The target is a response regulator from Ekhidna sp.

Target sequence: MKLFTIDDDELIHKLYGLYLNDLMSGYRMESFFNGYDAIKYFEDHHSDGFDLPDLIILDINMPIMDGVEFLHQFNTIAPLLSKVPSIFIVTSCLLEEDYLRNLNYVTGVFNKPILKNTLKDMIFNQMQYD

Starting nanobody, numbered sequentially along its chain: QVQLVESGGGLVQAGGSLRLSCAASGSIFSIYAMGWYRQAPGKQRDFLAVIRSSGRTNYADSVKGRFTISRDNAKNTAYLQMNSLKVEDTAVYYCAAIRSTGYSPIYWGQGTQVTVSS

Backbone model:
């Protein structure tokens, strides 16, 4: 299981790490503090799927490149991937929640902060699908 | 560094055909995958087709059977043959270069307009 966590708040990445340590062993987490750095990861990486994420946890309000712009850029990337991750938006503001839920590749939208059991459900629902 | 220049766009009637060309310069063309995308006004830029340096191709479902991507490494050129054009194919068409080990377009052309009239 490889996870991307994309959020400008350092403490959120630490919280997800604490949750994951309690929920499972052998996970791999890559943390990004804006959308631009996460997009750059896809520019020059192995195509075998091992280094591709299974799950992305995405904040909306971030400096440099926000979560909506990340998703727009991801729209040009996803068709080229051998494995397409599930993307969950986790945000402090749910204004336009219906708009966010209808963006391409978005699996769900949640209010920040999420609980450990919510993260558990994200992970195990990903593992249940083919 | 790679520079990409699209050509071959224009006005065509529905049911017609066009062939787009993407001339590349500046770097070794053979180490890049070449892609075609399009963007209609108010829409996101949509993937159409990619051809890898190996010659392997992949297509969006919306254009399978109608569009064919090809490349000529000796001429540093990628092509998009578009047949059975529909009004909904009206867009600006973009060529892109993708590193062979990557997934994100890193070089884009300036685009060529394709307009399909009924």
């Amino acid at each position: 299981m490889k996870l991307f966590t994309i959020d400008d708040d350092e403490l959120i990445h630490k919280l997800y790490g604490l949750y994951l340590n309690d929920l499972m062993s052998g996970y791999r987490m890559e943390s990004f503090f804006n959308g631009y750095d996460a997009i750059k990861y896809f520019e020059d990486h192995h195509s075998d799927g091992f280094d591709l994420p299974d799950l992305i946890i995405l904040d909306i309000n971030m400096p440099i490149m926000d979560g909506v712009e990340f998703l727009h850029q991801f729209n040009t990337i996803a068709p080229l991937l051998s494995k397409v991750p599930s993307i969950f938006i986790v945000t402090s503001c749910l204004l336009e929640e219906d708009y966010l839920r209808n963006l391409n590749y978005v699996t769900g939208v949640f209010n920040k902060p999420i609980l450990k059991n919510t993260l558990k459900d994200m992970i195990f629902n990903q593992m249940q699908y083919d | 560094q790679v520079q990409l220049v699209e050509s071959g766009g224009g006005l065509v009637q529905a049911g017609g055909s066009l062939r787009l060309s993407c001339a590349a310069s500046g770097s070794i063309f053979s180490i890049y995958a070449m892609g075609w995308y399009r963007q209609a006004p108010g829409k996101q830029r949509d993937f159409l087709a990619v051809i890898r340096s190996s010659g392997r191709t992949n297509y969006a479902d919306s254009v399978k059977g109608r569009f064919t991507i090809s490349r000529d490494n000796a001429k540093n050129t990628a092509y998009l043959q578009m047949n059975s054009l529909k009004v909904e194919d009206t867009a600006v068409y973009y060529c892109a270069a993708i590193r062979s080990t990557g997934y994100s377009p890193i070089y884009w052309g300036q685009g060529t307009q394709v307009t399909v009239s009924s």

All structures and binding effects described here are computed predictions, not experimental findings.

## Trial 1: Y103L

Y103L, in CDR3, is predicted to make the binder less potent than the starting design. The tyrosine lies against target H46, L52 and L81, hydrogen-bonds to the backbone of target H46 and S47, and pairs its own backbone with that of target F42. With leucine, the binder cannot be placed reliably, so the new contacts are unknown. The starting design stays.

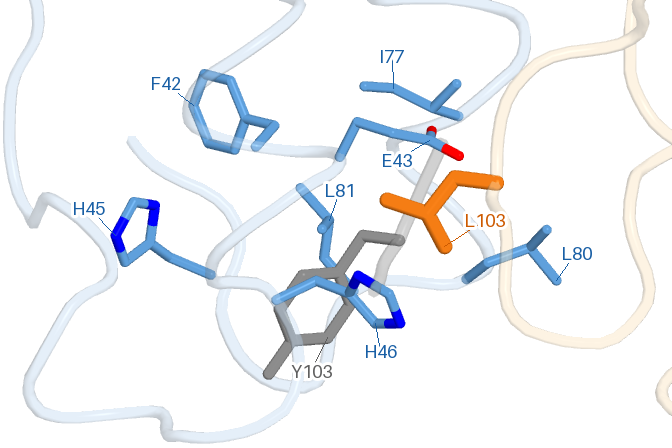
Y103L, with the old side chain in gray, the new one in orange and target residues, including F42, H46 and L81, in blue. Here and below, any dashes link polar atoms that lie close in one sampled model; the description keeps to bonds found in a majority of the models.

## Trial 2: Y103V

Y103V is likely beneficial for predicted binding, relative to the starting design. Valine gives up the tyrosine's hydrogen bonds, bonds through its backbone to target E43, and nestles against target H46, I77 and L80. Elsewhere, binder Q44 gains contact with target L103 and N104, while binder T101 loses its bonds to target D44 and H45, and binder I98 loosens from target L80.

Unlike leucine, valine branches right beside the backbone, a shape that may suit this largely nonpolar patch. Y103V is carried forward.

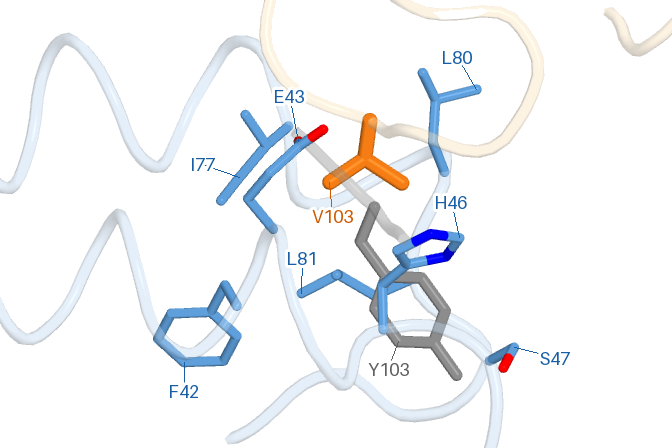
Y103V among target residues including E43, H46, I77 and L80.

## Trial 3: T101S

When T101S is introduced into the best design so far, predicted binding is essentially unchanged. Threonine and serine at this CDR3 position both hydrogen-bond to target H46 through the binder's backbone, which suggests that threonine's extra methyl group contributes little. T101 stays.

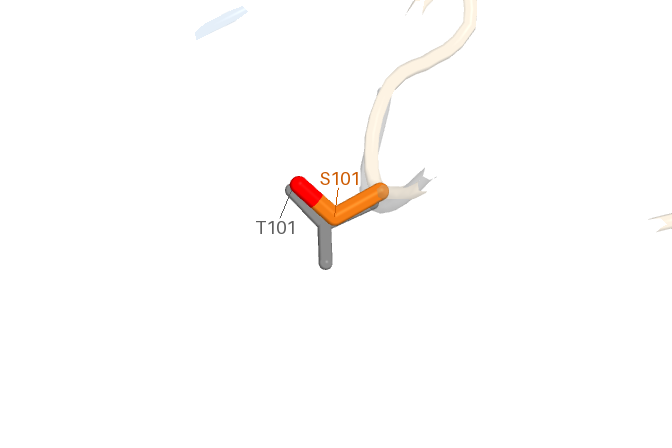
T101S, with no target residue near enough to be drawn.

## Trial 4: I98P

I98P is expected to render the binder far less potent than the best design so far. This CDR3 isoleucine only grazes target L80, yet the proline variant has no dependable modelled complex. So light a contact hardly explains the loss. Proline has less nonpolar bulk and restricts the backbone, and either could disturb the loop. I98 stays.

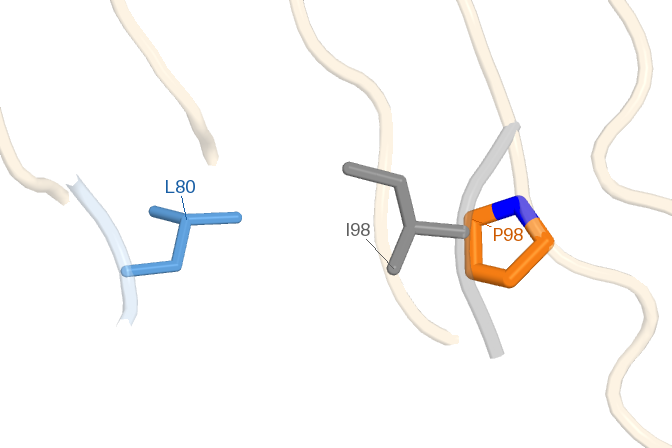
I98P near target L80, with the variant superimposed on the earlier design's pose.

## Trial 5: R52K and T101V

Together, R52K and T101V are likely very detrimental to predicted binding, relative to the best design so far. Beforehand, R52 in CDR2 brushes target L80, and the backbone of binder T101 bonds to target H46. Afterwards, the binder's placement is uncertain. Lysine keeps the charge but lacks arginine's flat guanidinium group, while valine replaces threonine's hydroxyl with a methyl. Either change could be responsible, and neither is kept.

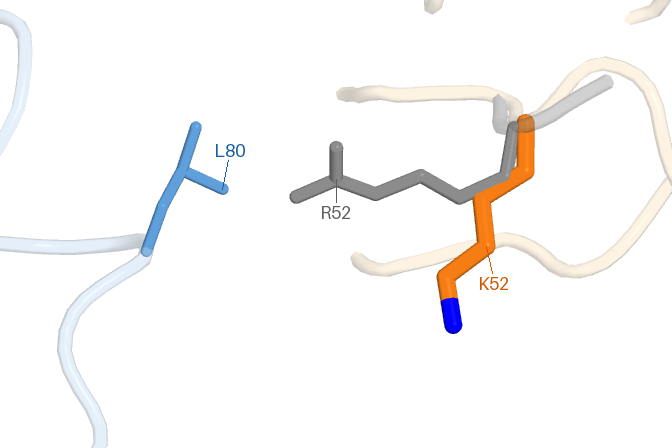
R52K near target L80, with the variant overlaid on the earlier design's pose.

## Trial 6: V103I

When V103I enters the best design so far, computed binding stays about the same. Isoleucine keeps the backbone bond to target E43 and the contacts with target H46, I77 and L80, and it also rests against target E43 and L81. The wider reach brings no clear benefit. Both residues branch at the beta carbon, supporting the idea that shape matters here. V103 stays.

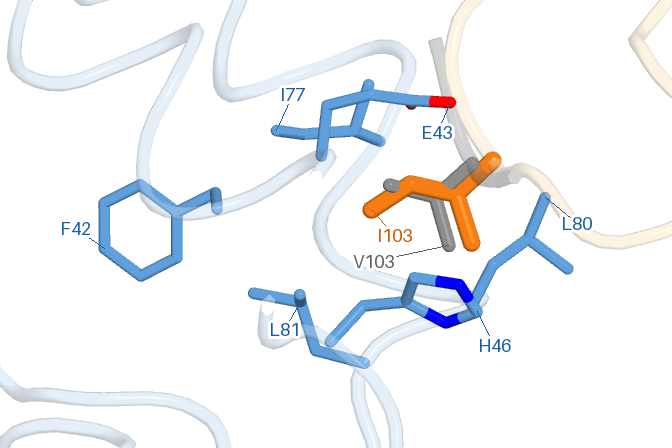
V103I with target F42, E43, H46, I77, L80 and L81.

## Trial 7: R52E

R52E is predicted to leave the binder much less potent than the best design so far. Glutamate reverses the charge, and no reliable binding arrangement emerges. Arginine's faint contact with target L80 does not account for this. It may instead support the binder's own loops or offer a favorable charge near an acidic target. R52 stays.

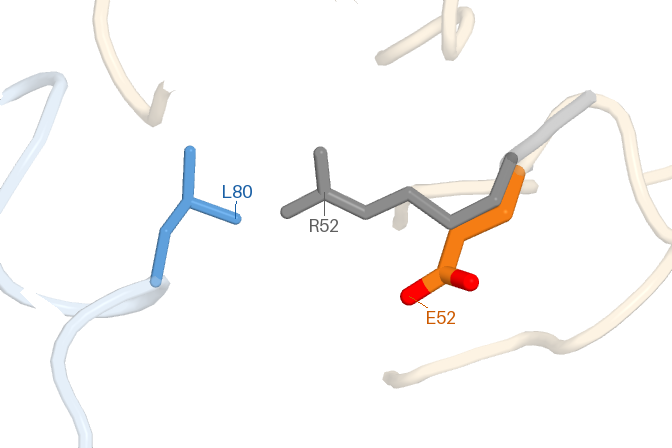
R52E beside target L80.

## Trial 8: V50N

V50N is likely to harm modelled binding severely, compared with the best design so far. V50, in CDR2, sits against target L80, whereas the asparagine variant cannot be positioned with any certainty. A polar amide is plausibly a poor neighbor for leucine, which offers no side-chain hydrogen bond in return for displaced water. V50 stays.

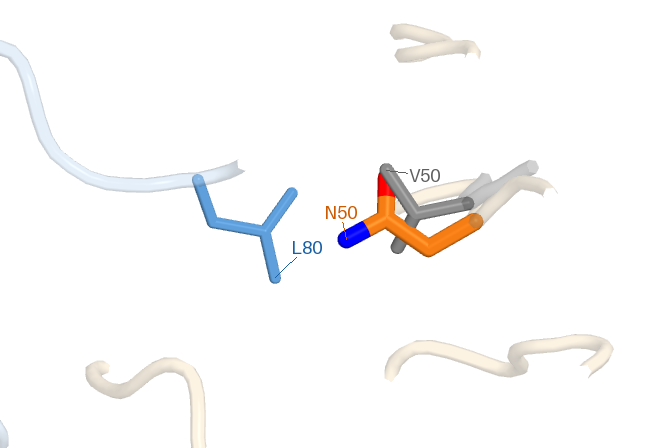
V50N beside target L80.

## Trial 9: I28T and N58Q

When I28T and N58Q are introduced into the best design so far, predicted binding improves. Position 28, in CDR1, has no lasting target contact before or after. In CDR2, N58 only skims target P79 and L80, while the longer glutamine hydrogen-bonds to the backbone of target P79. Binder V50 meanwhile loses its contact with target L80.

The added reach is a plausible explanation, but neither change is tested alone, so the gain belongs to the pair. Both are carried forward.

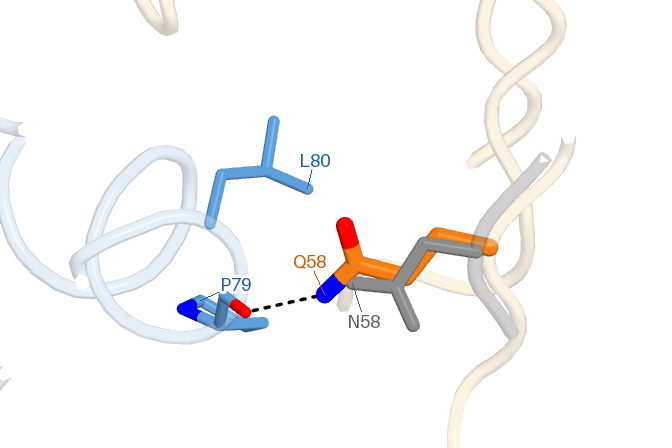
N58Q with target P79 and L80.

## Trial 10: G102Q

G102Q is expected to make the binder far less potent than the best design so far. This CDR3 glycine makes only glancing contact with target E43 and H46, and glutamine settles against E43. The closer contact does not explain the loss. Glycine can adopt backbone angles that other residues find costly, and the loop may need that freedom. G102 stays.

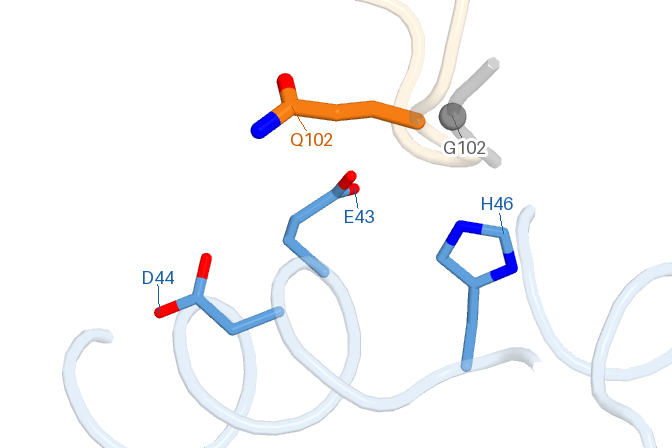
G102Q with target E43, D44 and H46.

## Trial 11: I98A

I98A is likely very detrimental to computed binding, relative to the best design so far. Isoleucine has just a marginal contact with target L80, but trimming it to alanine leaves the complex poorly defined. Since alanine lacks proline's backbone restrictions, missing bulk is the simpler explanation for both results: the side chain may brace CDR3. I98 stays.

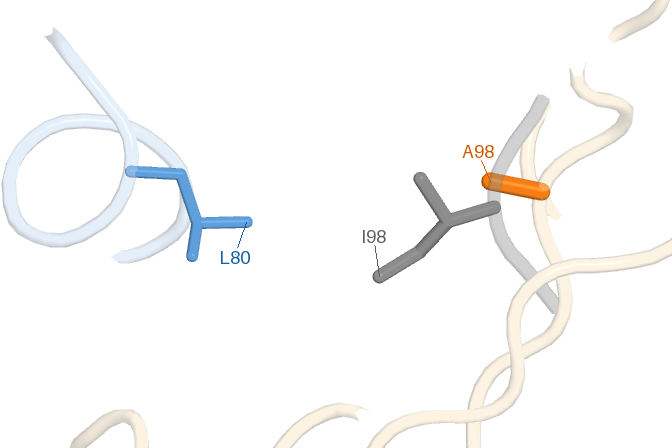
I98A near target L80, with the variant superimposed on the earlier design's pose.

## Trial 12: G102H and V103S

When G102H and V103S are made in the best design so far, predicted binding is greatly weakened. Binder G102 lightly meets target E43 and H46, and binder V103 lies against both as well as target I77 and L80. The variant yields no trustworthy placement. It sacrifices both glycine's flexibility and valine's nonpolar surface, and this trial cannot separate the effects. Neither change is kept.

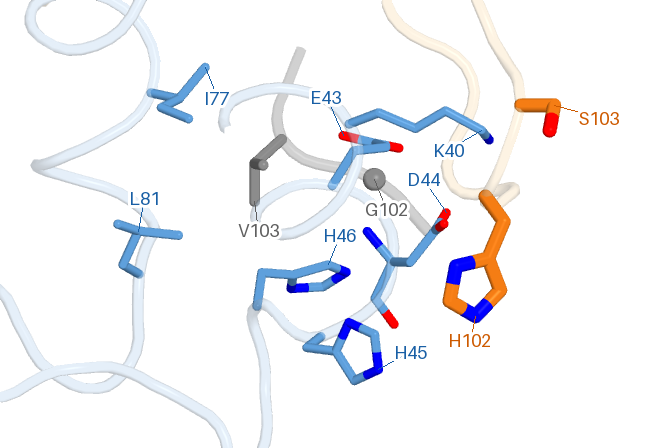
G102H and V103S overlaid on the earlier design's pose, with target residues including E43, H46 and I77.

## Trial 13: S104V

S104V is predicted to render the binder more potent than the best design so far. This CDR3 serine hydrogen-bonds to target E43 through both backbone and side chain. Valine keeps the backbone bond and fits against target I39, E43 and I77, while binder framework residue D46 loses a hydrogen bond to target N104.

Covering the target's isoleucines probably repays the lost polar bonds, whose partners can turn to water instead. S104V is carried forward.

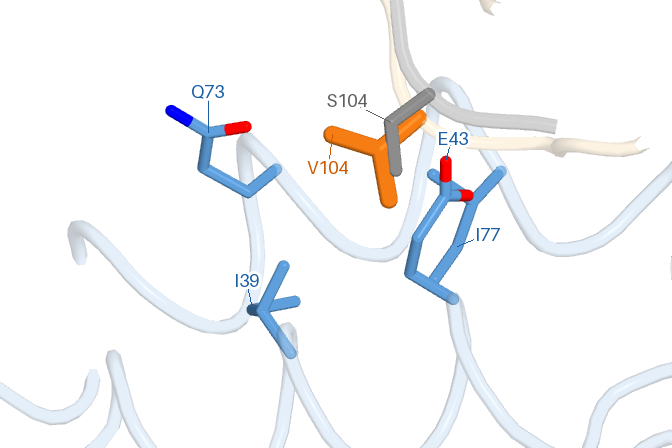
S104V with target I39, E43, Q73 and I77.

## Trial 14: I98L

I98L is likely neutral for predicted binding, relative to the best design so far. Leucine grazes target L80 just as isoleucine does. Binder Q58 gains contact with that residue, while target T76 loses its backbone hydrogen bond with binder Y37 and its contact with binder P105. Set beside proline and alanine, leucine suggests that position 98 needs a large aliphatic side chain, with some latitude in shape. I98 stays.

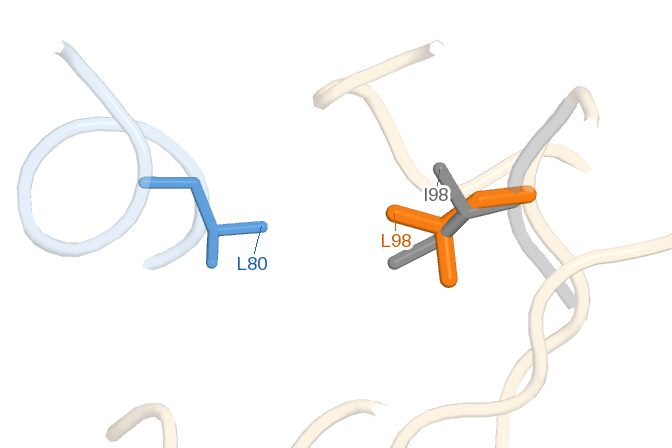
I98L beside target L80.

## Trial 15: G102W

When G102W is introduced into the best design so far, modelled binding falls sharply. Tryptophan leans on target E43, which glycine only brushes, and binder D46 regains its bond to target N104. However, binder V104 loses contact with target I39, and binder P105 with target T76. A side chain here seems to shift the next stretch of CDR3 out of place. G102 stays.

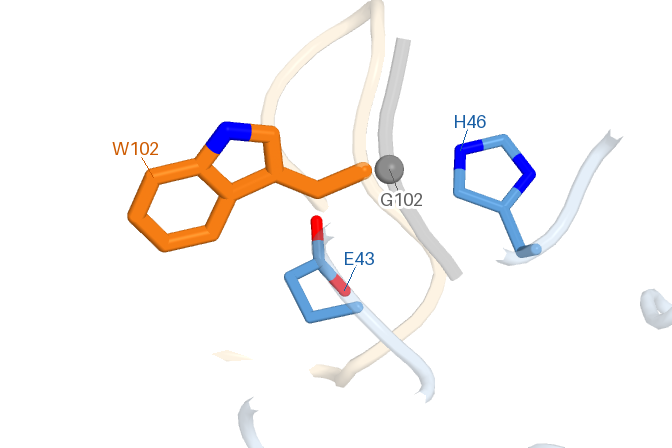
G102W with target E43 and H46.

## Trial 16: V103I and V104S

V103I with V104S is expected to make the binder less potent than the best design so far. Isoleucine adds packing against target E43 and L81. Serine recovers its side-chain bond to target E43 but gives up valine's packing against target I39, E43 and I77. Binder D46 also bonds to target N104 again, and binder Q58 meets target L80.

Because V103I alone is neutral in trial 6 and V104S undoes trial 13, serine is the likelier cause. Both valines stay.

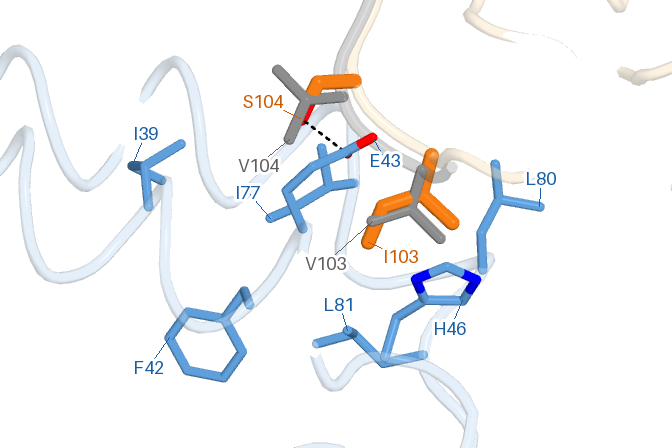
V103I and V104S among target residues including I39, E43, H46, I77 and L81.

## Trial 17: V104P

V104P is likely very damaging to predicted binding, compared with the best design so far. Valine covers target I39 and I77 and bonds through its backbone to target E43, whereas the proline variant has no well-defined position on the target. Proline is also nonpolar, but it has no backbone NH to donate, so it may break that bond and bend the loop. V104 stays.

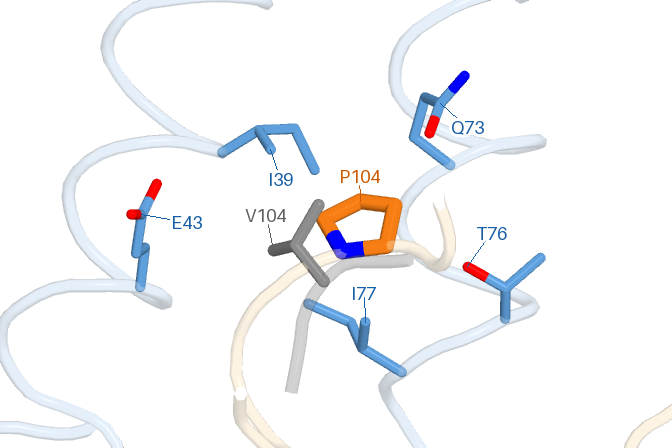
V104P with target I39, E43, Q73, T76 and I77.

## Trial 18: G102H

When G102H alone is introduced into the best design so far, computed binding is much weaker. Where glycine makes only light contact, histidine rests against target E43 and hydrogen-bonds to it, and binder D46 regains its bond to target N104. Yet, as with tryptophan, binder V104 and P105 part from target I39 and T76, respectively.

Glutamine, tryptophan and histidine all fare badly, which points to a loop shape that depends on glycine. This change could also suffice to explain trial 12, leaving the effect of V103S unknown. G102 stays.

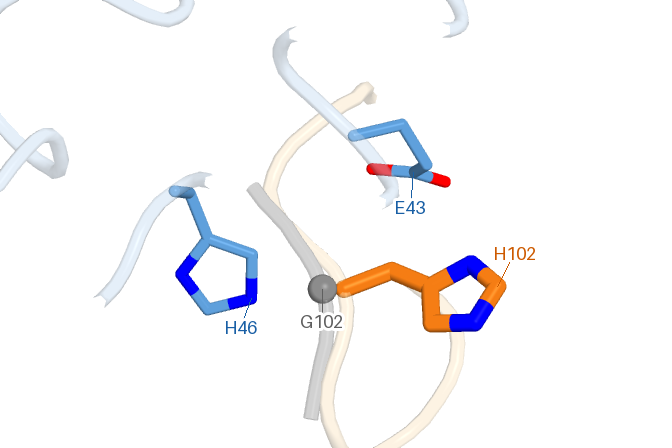
G102H with target E43 and H46.

## What the predictions favor

The overall best design carries I28T, N58Q, Y103V and S104V, and it is predicted to bind far better than the start, with a confidently modelled interface.

Final sequence: QVQLVESGGGLVQAGGSLRLSCAASGSTFSIYAMGWYRQAPGKQRDFLAVIRSSGRTQYADSVKGRFTISRDNAKNTAYLQMNSLKVEDTAVYYCAAIRSTGVVPIYWGQGTQVTVSS

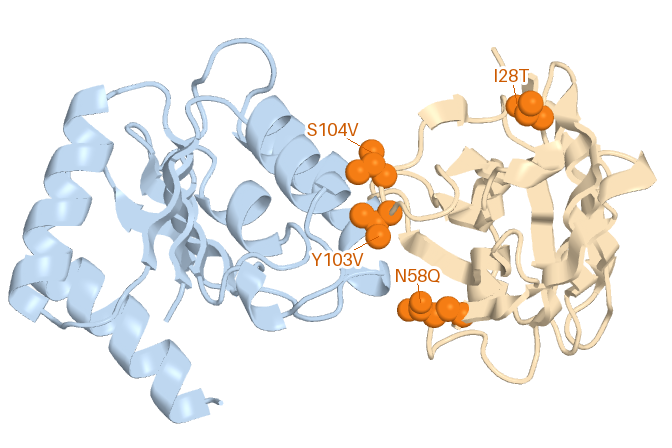
The whole final complex, with the target in pale blue, the binder in pale orange and the side chains changed by I28T, N58Q, Y103V and S104V as orange spheres.

The predictions favor compact, beta-branched, nonpolar side chains at binder positions 103 and 104. Valine or isoleucine at 103 meets target H46, I77 and L80, valine at 104 covers target I39 and I77, and both positions bond through the backbone to target E43. Nearby, binder R99 forms a salt bridge with that glutamate, and threonine or serine at binder position 101 makes a backbone bond to target H46.

Much of the remaining interface comes from the binder's framework, which these trials leave unvaried. Binder Y37 and W108 join P105 of CDR3 around target T76, and binder F47 lies against target P79 and L80. Binder Q44, R45 and D46 together supply hydrogen bonds to target H72, N75 and N104. In CDR2, Q58 reaches the backbone of target P79, though its benefit is seen only alongside I28T.

The predictions also favor keeping binder residues that have little direct contact: glycine at 102, isoleucine or leucine at 98, arginine at 52 and valine at 50. They disfavor proline at 98 or 104, alanine at 98, leucine at 103, glutamate at 52, asparagine at 50 and large side chains at 102, even those that add contact with the target.